User: How can a binder grip a site where helices adjoin a strand, and aromatic and aliphatic side chains mingle with acidic ones and backbone groups? The target is a Vibrio acyl-CoA synthetase, possibly just one domain, and the binder is a nanobody.

Target: MKALITILCMFFAFTATAGERMVQNNKKLYSDTFASKEEAINAGFNMYDSLASANDNQLRWKLNPTGQSVVGHSMNVESAQVRVEEVPVSRGTVEYRAIVDVDFNYRVNEDGR

Starting nanobody: QVQLVESGGGLVQAGDSLRLSCAASGRTFSLNHMAWFRQAPGKEREFVAAISWSRSLKYYADSVRGRFTISKDNAKNTVNLRMNSLKSEDTAIYYCAASEDASFRSIVNPKSDFYWGQGTQVTVSS

This is the structural model for those sequences.
């Protein structure tokens, strides 16, 4: 009886680890608006450079997959693309902003909600 | 100093796939980006794809996005370009490039600090 309970606890301890699964995700990051397209393009590539040089904490902060229990140091950016859009700010006036479209992946703890 | 050597070019039919490789040697630890450019006869050299060294973050020209894939091999200092669904418009000399500049803007508009390979010909016939 005690030996069986002890073995069960040992087996349970070895088999009770939290599961992980890979998640693929996409996020659009937006710049401020600017009067010129060139300023928006510059902002977009500055945001790209920030992703390319980000450490794990910075990536977690920038991409922030809310409502998920993300495994530490598991964030990977796969690709990013920069485009510029017009934003009407008043009648007859447009500004421009960059959109950085980011594809990334990470692992989540299924049991660690 | 960094040396770049391309391989994998050739003659293929439209719709085919091709894989280019670029081996980097020398002081490769100083690189921040590697890229592919191409130049068709009578045209200016144009950007194709880039990959950042530290994060393997990828960027594609619109004309190839969804068809081409840039990647780093498990073998160190090699960058590949897998080209699917090739079109006659993809016919060009493909150049491997590398930059020590941390700013990605210098990749898409290359100036003085790039290392270049000798190029490999890709010809796509109908």
């Amino acid at each position: 009886m005690k030996a069986l309970i002890t073995i069960l606890c040992m087996f349970f301890a070895f088999t009770a680890t939290a599961g992980e699964r890979m998640v693929q995700n996409n996020k659009k990051l937006y710049s401020d608006t600017f009067a010129s397209k060139e300023e928006a393009i510059n902002a977009g590539f500055n945001m790209y450079d920030s992703l390319a040089s980000a450490n794990d904490n910075q990536l977690r902060w920038k991409l922030n997959p809310t409502g998920q229990s993300v495994v530490g140091h598991s964030m990977n950016v796969e690709s990013a693309q920069v485009r510029v859009e017009e934003v009407p700010v008043s009648r007859g006036t447009v500004e421009y902003r960059a959109i950085v479209d980011v594809d990334f992946n990470y692992r989540v703890n299924e049991d660690g909600r | 100093q960094v040396q770049l050597v391309e391989s994998g070019g050739g003659l293929v039919q439209a719709g085919d796939s091709l894989r280019l490789s670029c081996a980097a040697s020398g002081r490769t630890f100083s690189l921040n980006h590697m890229a592919w450019f191409r130049q068709a006869p009578g045209k200016e050299r144009e950007f194709v794809a880039a990959i950042s060294w530290s994060r393997s973050l990828k960027y594609y020209a619109d004309s190839v996005r969804g068809r081409f894939t840039i990647s780093k091999d498990n073998a160190k200092n090699t960058v590949n370009l897998r080209m699917n669904s090739l079109k006659s418009e993809d016919t060009a000399i493909y150049y491997c490039a590398a930059s020590e500049d941390a700013s990605f803007r210098s990749i898409v508009n290359p100036k003085s600090d790039f290392y270049w390979g000798q190029g490999t010909q890709v010809t796509v016939s109908s």

Reply: It has to bury greasy surface while finding partners for the polar groups it covers. The starting design approaches with CDR2, CDR3 and nearby framework, numbered here sequentially along the chain. All structures and binding effects are model predictions, not experimental findings. Each trial is compared with the baseline, the best design up to that point.

User: Does R105A, in CDR3, make the association less stable?

Reply: Yes, predicted association becomes much less stable. The binder's R105 lies against the target's helical F45, and with alanine the model cannot place the binder reliably. Alanine probably lacks the reach to cover that ring.

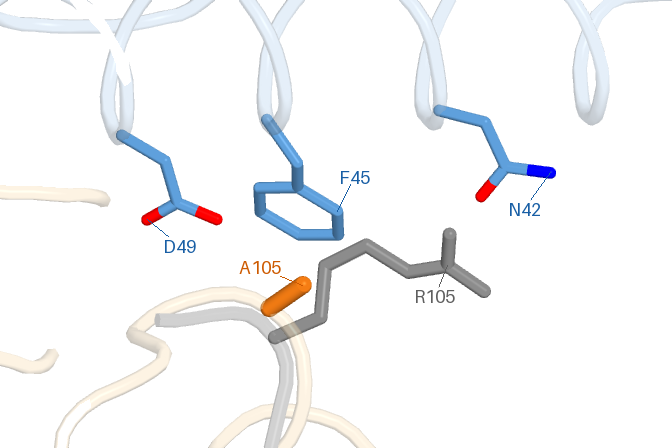
R105A beside the target's N42, F45 and D49, with the old side chain gray, the new one orange and target residues blue. Dashes in these pictures mark polar contacts in a single prediction; some don't hold up in repeat predictions, and the text doesn't count them.

User: What is the impact of S52R with S54G, both in CDR2?

Reply: Predicted binding strength decreases. The binder's S52 only grazes the target's A52, while S54 hydrogen-bonds to that residue's backbone. The variant's pose is uncertain. Arginine may crowd the site and glycine may loosen the loop, but their effects cannot be separated.

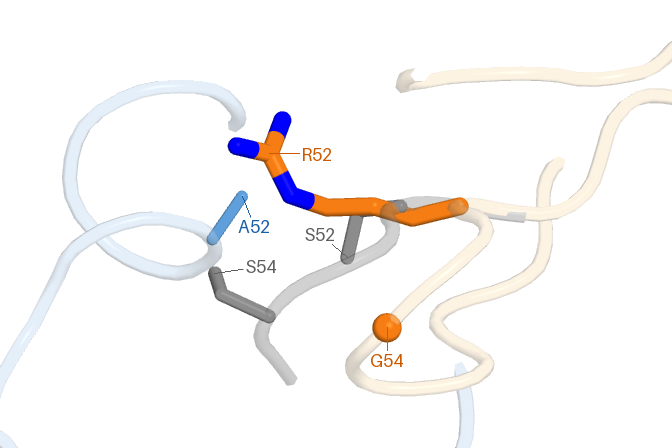
S52R and S54G with the target's A52.

User: Would Y59V, in CDR2, leave binding unaffected?

Reply: No, predicted binding would drop sharply. The binder's Y59 spans the target's helical F45 and Y48 and its strand residues Q81 and V82. Valine yields no dependable pose. It is hydrophobic too, but presumably too short to bridge helix and strand.

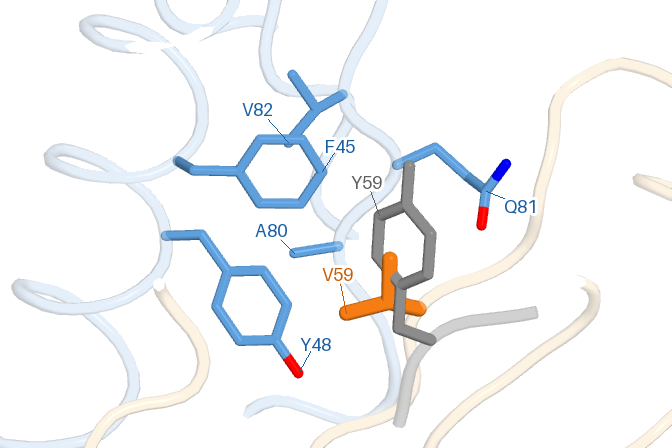
Y59V with the target's F45, Y48, A80, Q81 and V82.

User: Does K58Q, next door, destabilize the association?

Reply: Yes, modelled association becomes far less stable. The binder's K58 pairs backbone to backbone with the target's E78 and A80 and rests on S79. Glutamine could make the same backbone bonds, yet the pose becomes unreliable, so the contacts do not explain this result.

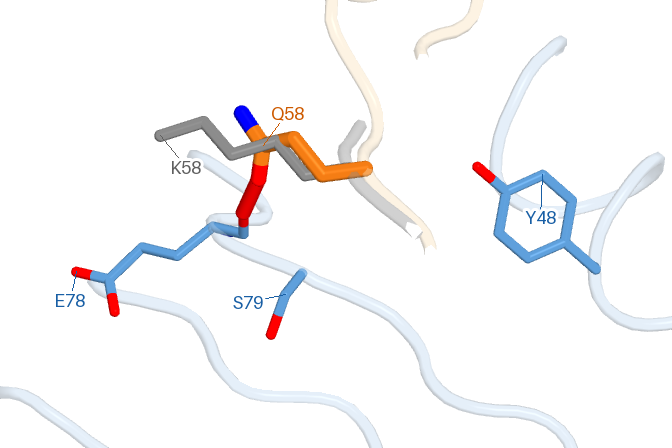
K58Q with the target's Y48, E78 and S79.

User: How do F29S in CDR1 and F114N in CDR3 affect binding strength?

Reply: Predicted binding strength increases, and both swaps enter the baseline. Neither position touches the target consistently, before or after, although the binder's R55 gains packing against the target's V77. Replacing these aromatics with small polar residues may alter how the loops settle, but neither swap can be credited alone.

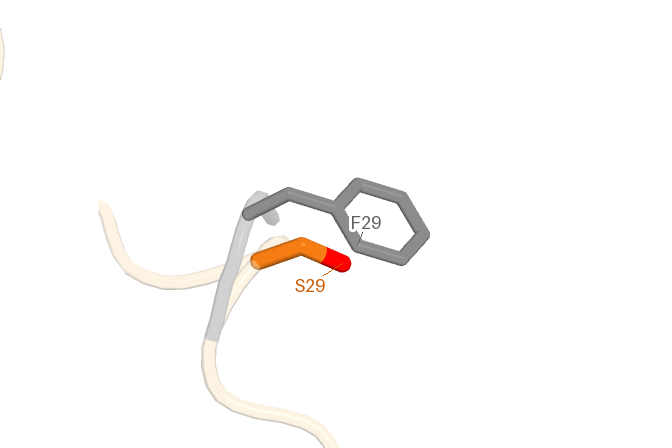
F29S, with no target residue near enough to draw.

User: Is it true that Y59D with R105V would leave binding unaffected?

Reply: No, computed binding would fall steeply, leaving no trustworthy pose. Both original side chains cover the target's F45, and Y59 also reaches Y48 and the strand. Aspartate brings charge to a largely nonpolar patch, and valine is much shorter than arginine. Either could be responsible, given the earlier losses on shortening each.

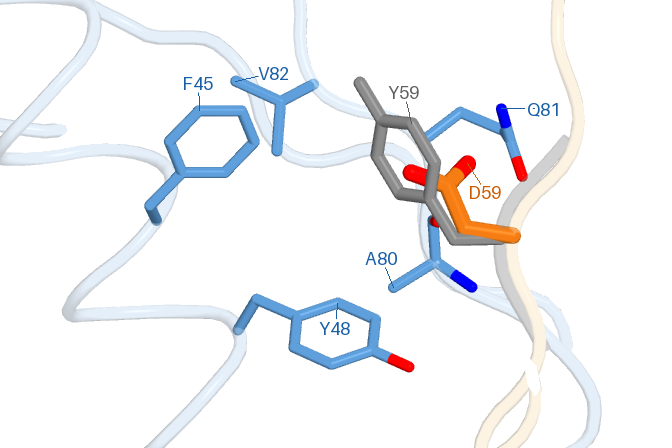
Y59D, laid onto the earlier design's pose, with the target's F45, Y48, A80, Q81 and V82.

User: Does S103Y, in CDR3, make the association less stable?

Reply: No, predicted association becomes more stable, and Y103 is carried forward. Serine and tyrosine both merely brush the target's D49, so the contacts offer no explanation for the gain.

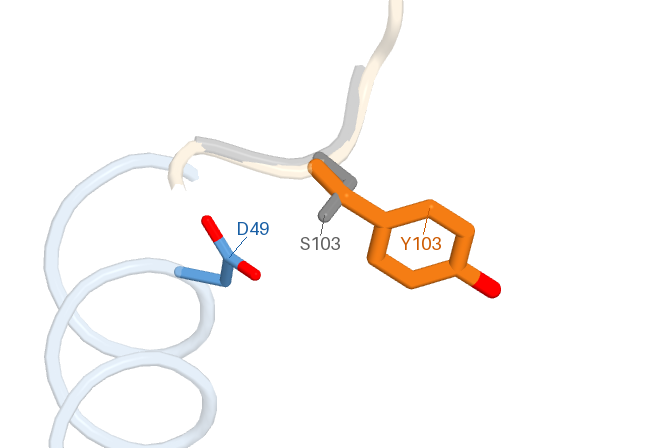
S103Y with the target's D49.

User: What does R55H, in CDR2, do to binding strength?

Reply: Predicted binding strength decreases greatly. The binder's R55 packs against the target's A52, L59 and V77, hydrogen-bonds to the backbone of A54 and forms a salt bridge with D56. With histidine, no convincing arrangement emerges. Being shorter and mostly neutral, it probably cannot replace either arginine's long stem or its charged tip.

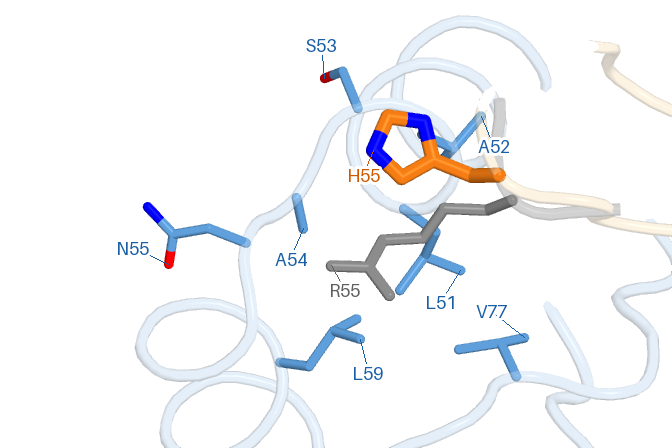
R55H with the target's L51, A52, S53, A54, N55, L59 and V77.

User: Would R55E leave binding unaffected?

Reply: No, binding is predicted to drop heavily, and the pose is again uncertain. Glutamate cannot donate arginine's hydrogen bond to the target's A54 and would bring negative charge toward D56. Both swaps suggest a need for length and positive charge.

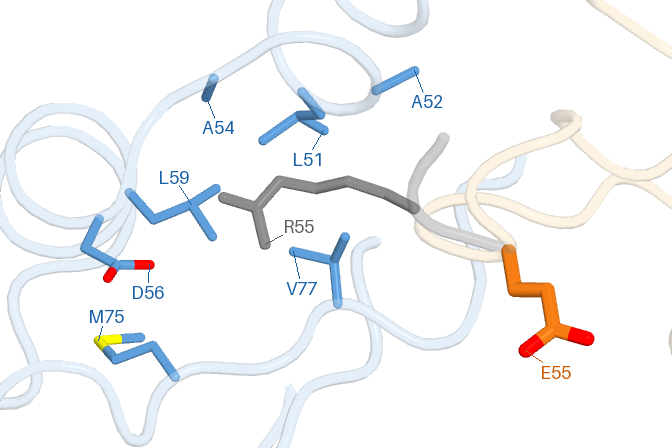
R55E, laid onto the earlier design's pose, with the target's L51, A52, A54, D56, L59, M75 and V77.

User: Does L57G, in CDR2, weaken the association?

Reply: Yes, modelled association becomes much less stable. The binder's L57 nestles between the target's helix, at Y48, L51 and A52, and its strand, at V77, S79 and A80. Its backbone also hydrogen-bonds to Y48. Glycine gives no settled pose, presumably because it leaves this pocket empty.

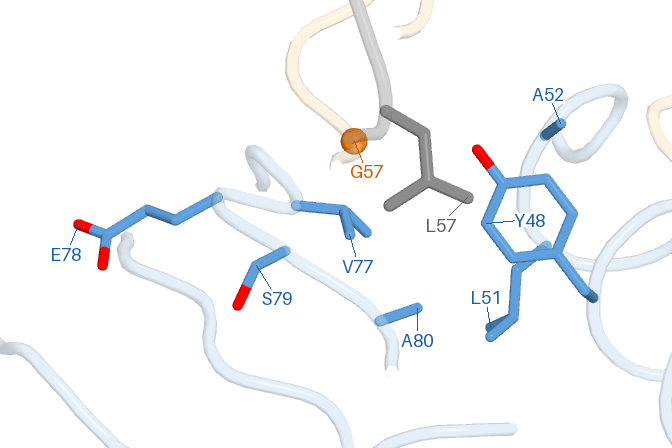
L57G with the target's Y48, L51, A52, V77, E78, S79 and A80.

User: And the impact of L57F?

Reply: Predicted binding strength decreases greatly, with no reliable placement of the binder. Phenylalanine is hydrophobic, but its broad, rigid ring may not fit where leucine's branched end does. Together with glycine, it suggests that the pocket selects for size and shape.

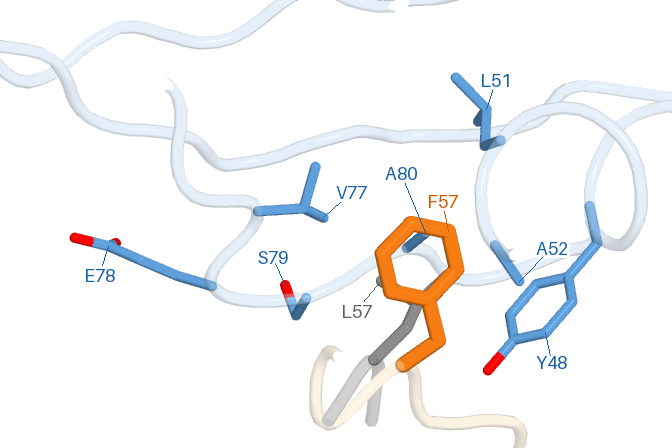
L57F with the target's Y48, L51, A52, V77, E78, S79 and A80.

User: Would S54P, in CDR2, leave binding unaffected?

Reply: No, predicted binding would rise, and P54 joins the baseline. Serine's hydrogen bond to the backbone of the target's A52 gives way to proline packing against S53. Other binder residues gain hydrogen bonds: S52 to the target's Y48, R55 backbone to backbone with A52, and Y59 to the backbone of V82. Proline restricts the backbone, and may hold the loop in a shape that suits its neighbours.

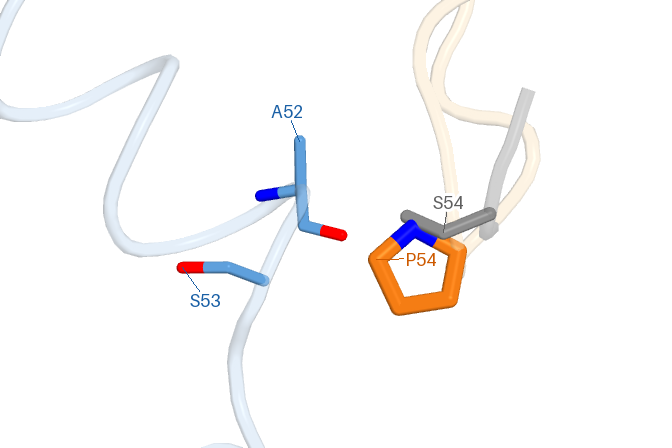
S54P with the target's A52 and S53.

User: Does S52A make the association less stable?

Reply: Yes, computed association becomes less stable. The binder's S52 now packs against and hydrogen-bonds to the target's Y48, whereas alanine just skims Y48 and A52. In CDR3, V108 loses its packing on the target's F45, while R105 gains a hydrogen bond to N42. The missing hydroxyl is a likely cause of the net loss.

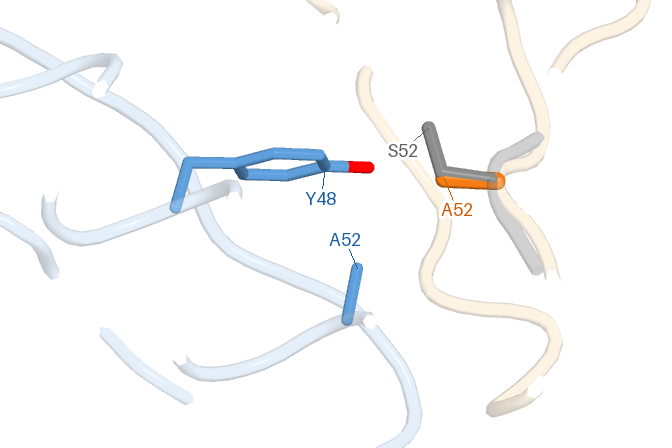
S52A with the target's Y48 and A52.

User: How do Y103R and F104M, in CDR3, affect binding strength?

Reply: Predicted binding strength decreases sharply. Arginine, like tyrosine, only grazes the target's D49. Methionine keeps phenylalanine's packing on the target's F45 and Y48 and its backbone bond to D49. However, the binder's S52 loses hold of Y48 and P54 leaves S53, while Y60 gains packing on the target's Q81 and R105 bonds to N42. A flexible chain may seat the binder less well than a ring, but the swaps are not isolated.

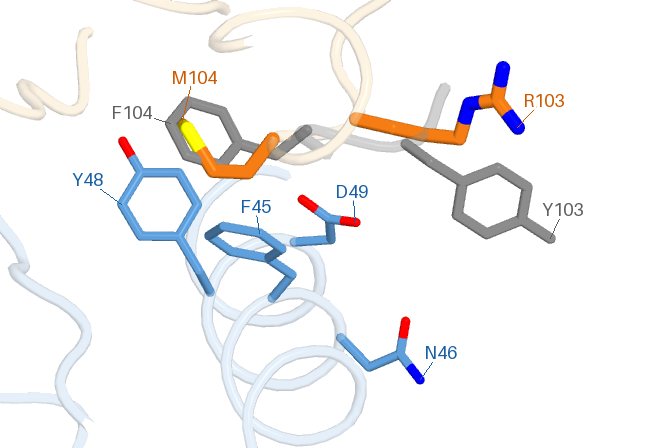
F104M and Y103R with the target's F45, N46, Y48 and D49.

User: Would P54S with K111D, a CDR3 swap, leave binding unaffected?

Reply: No, modelled binding would drop. Position 111 has no lasting target contact either way. Serine regains its bond to the target's A52, and the binder's Y60 gains packing on Q81. But the binder loses the S52 bond to Y48, the R55 backbone bond to A52 and Y59's packing on A80. This largely reverses the S54P trial, pointing to the loss of proline, though K111D may contribute.

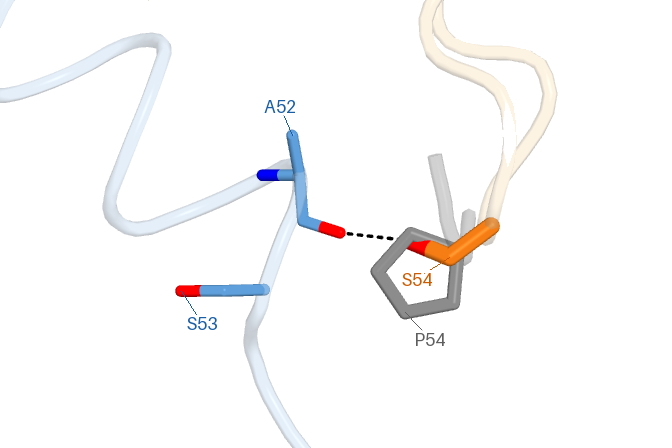
P54S with the target's A52 and S53.

User: Does K58N with A102K, a CDR3 swap, destabilize the association?

Reply: No, predicted stability is about the same, and the baseline stands. Asparagine keeps the backbone pairing with the target's E78 and A80 and the packing on S79. At 102, lysine touches the target's D49 as lightly as alanine does. Lysine at 58 is thus dispensable in this combination, and why glutamine fares so differently in the earlier design remains unclear.

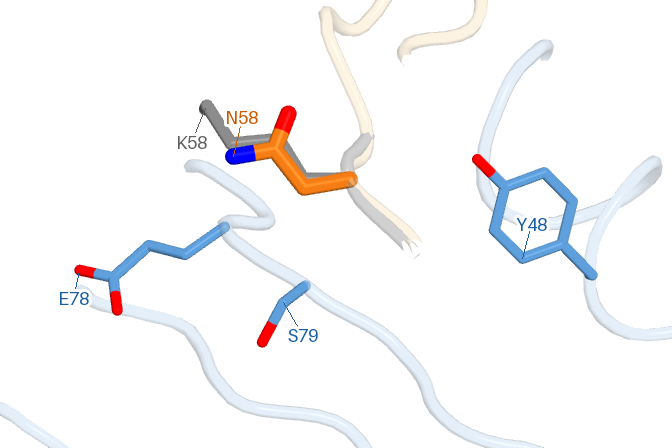
K58N with the target's Y48, E78 and S79.

User: What is the impact of Y103M?

Reply: Predicted binding strength is essentially unaffected, so tyrosine stays. Both residues make only glancing contact with the target's D49, suggesting that this peripheral position does not require an aromatic ring.

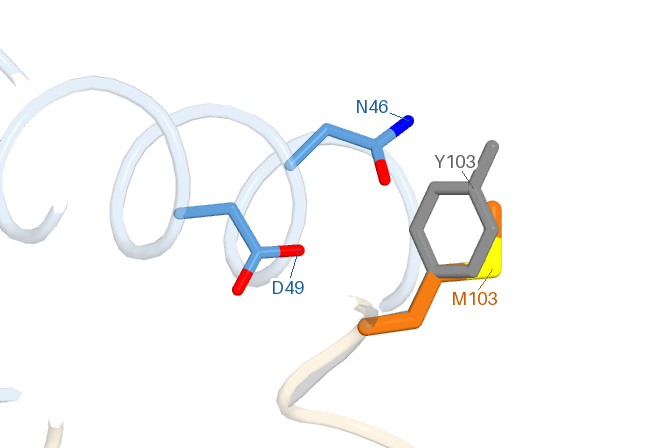
Y103M with the target's N46 and D49.

User: Which design comes out best?

Reply: The one carrying F29S, F114N, S103Y and S54P. It is predicted to bind far better than the start, with a confidently modelled interface.

Final nanobody: QVQLVESGGGLVQAGDSLRLSCAASGRTSSLNHMAWFRQAPGKEREFVAAISWPRSLKYYADSVRGRFTISKDNAKNTVNLRMNSLKSEDTAIYYCAASEDAYFRSIVNPKSDNYWGQGTQVTVSS

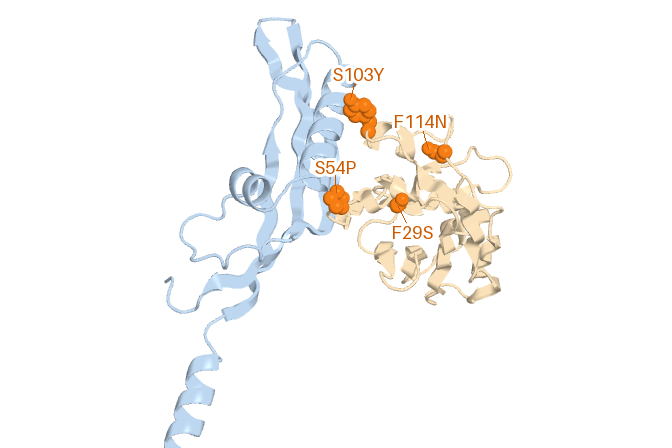
The whole final complex, with the target pale blue, the binder pale orange and side chains that differ from the start as orange spheres.

User: What does this target want from a binder?

Reply: The predictions favor a CDR2 that fits between helix and strand. That means leucine at binder position 57 for the pocket, tyrosine at 59 across the target's F45, Y48 and strand, and arginine at 55 to reach D56. Proline at 54 appears to shape the loop, with a small hydroxyl at 52 meeting the target's Y48. The backbone at 58 pairs with the strand, using lysine or, alongside A102K, asparagine.

In CDR3, the favored design covers the target's F45 with F104, the long R105 and V108. Tyrosine or methionine suits 103, and the polar pair S29 and N114 helps without steady contact.

The predictions argue against shortening 59 or 105, emptying or overfilling the pocket at 57, removing the positive charge at 55 or the hydroxyl at 52, placing glutamine at 58, and combining Y103R with F104M.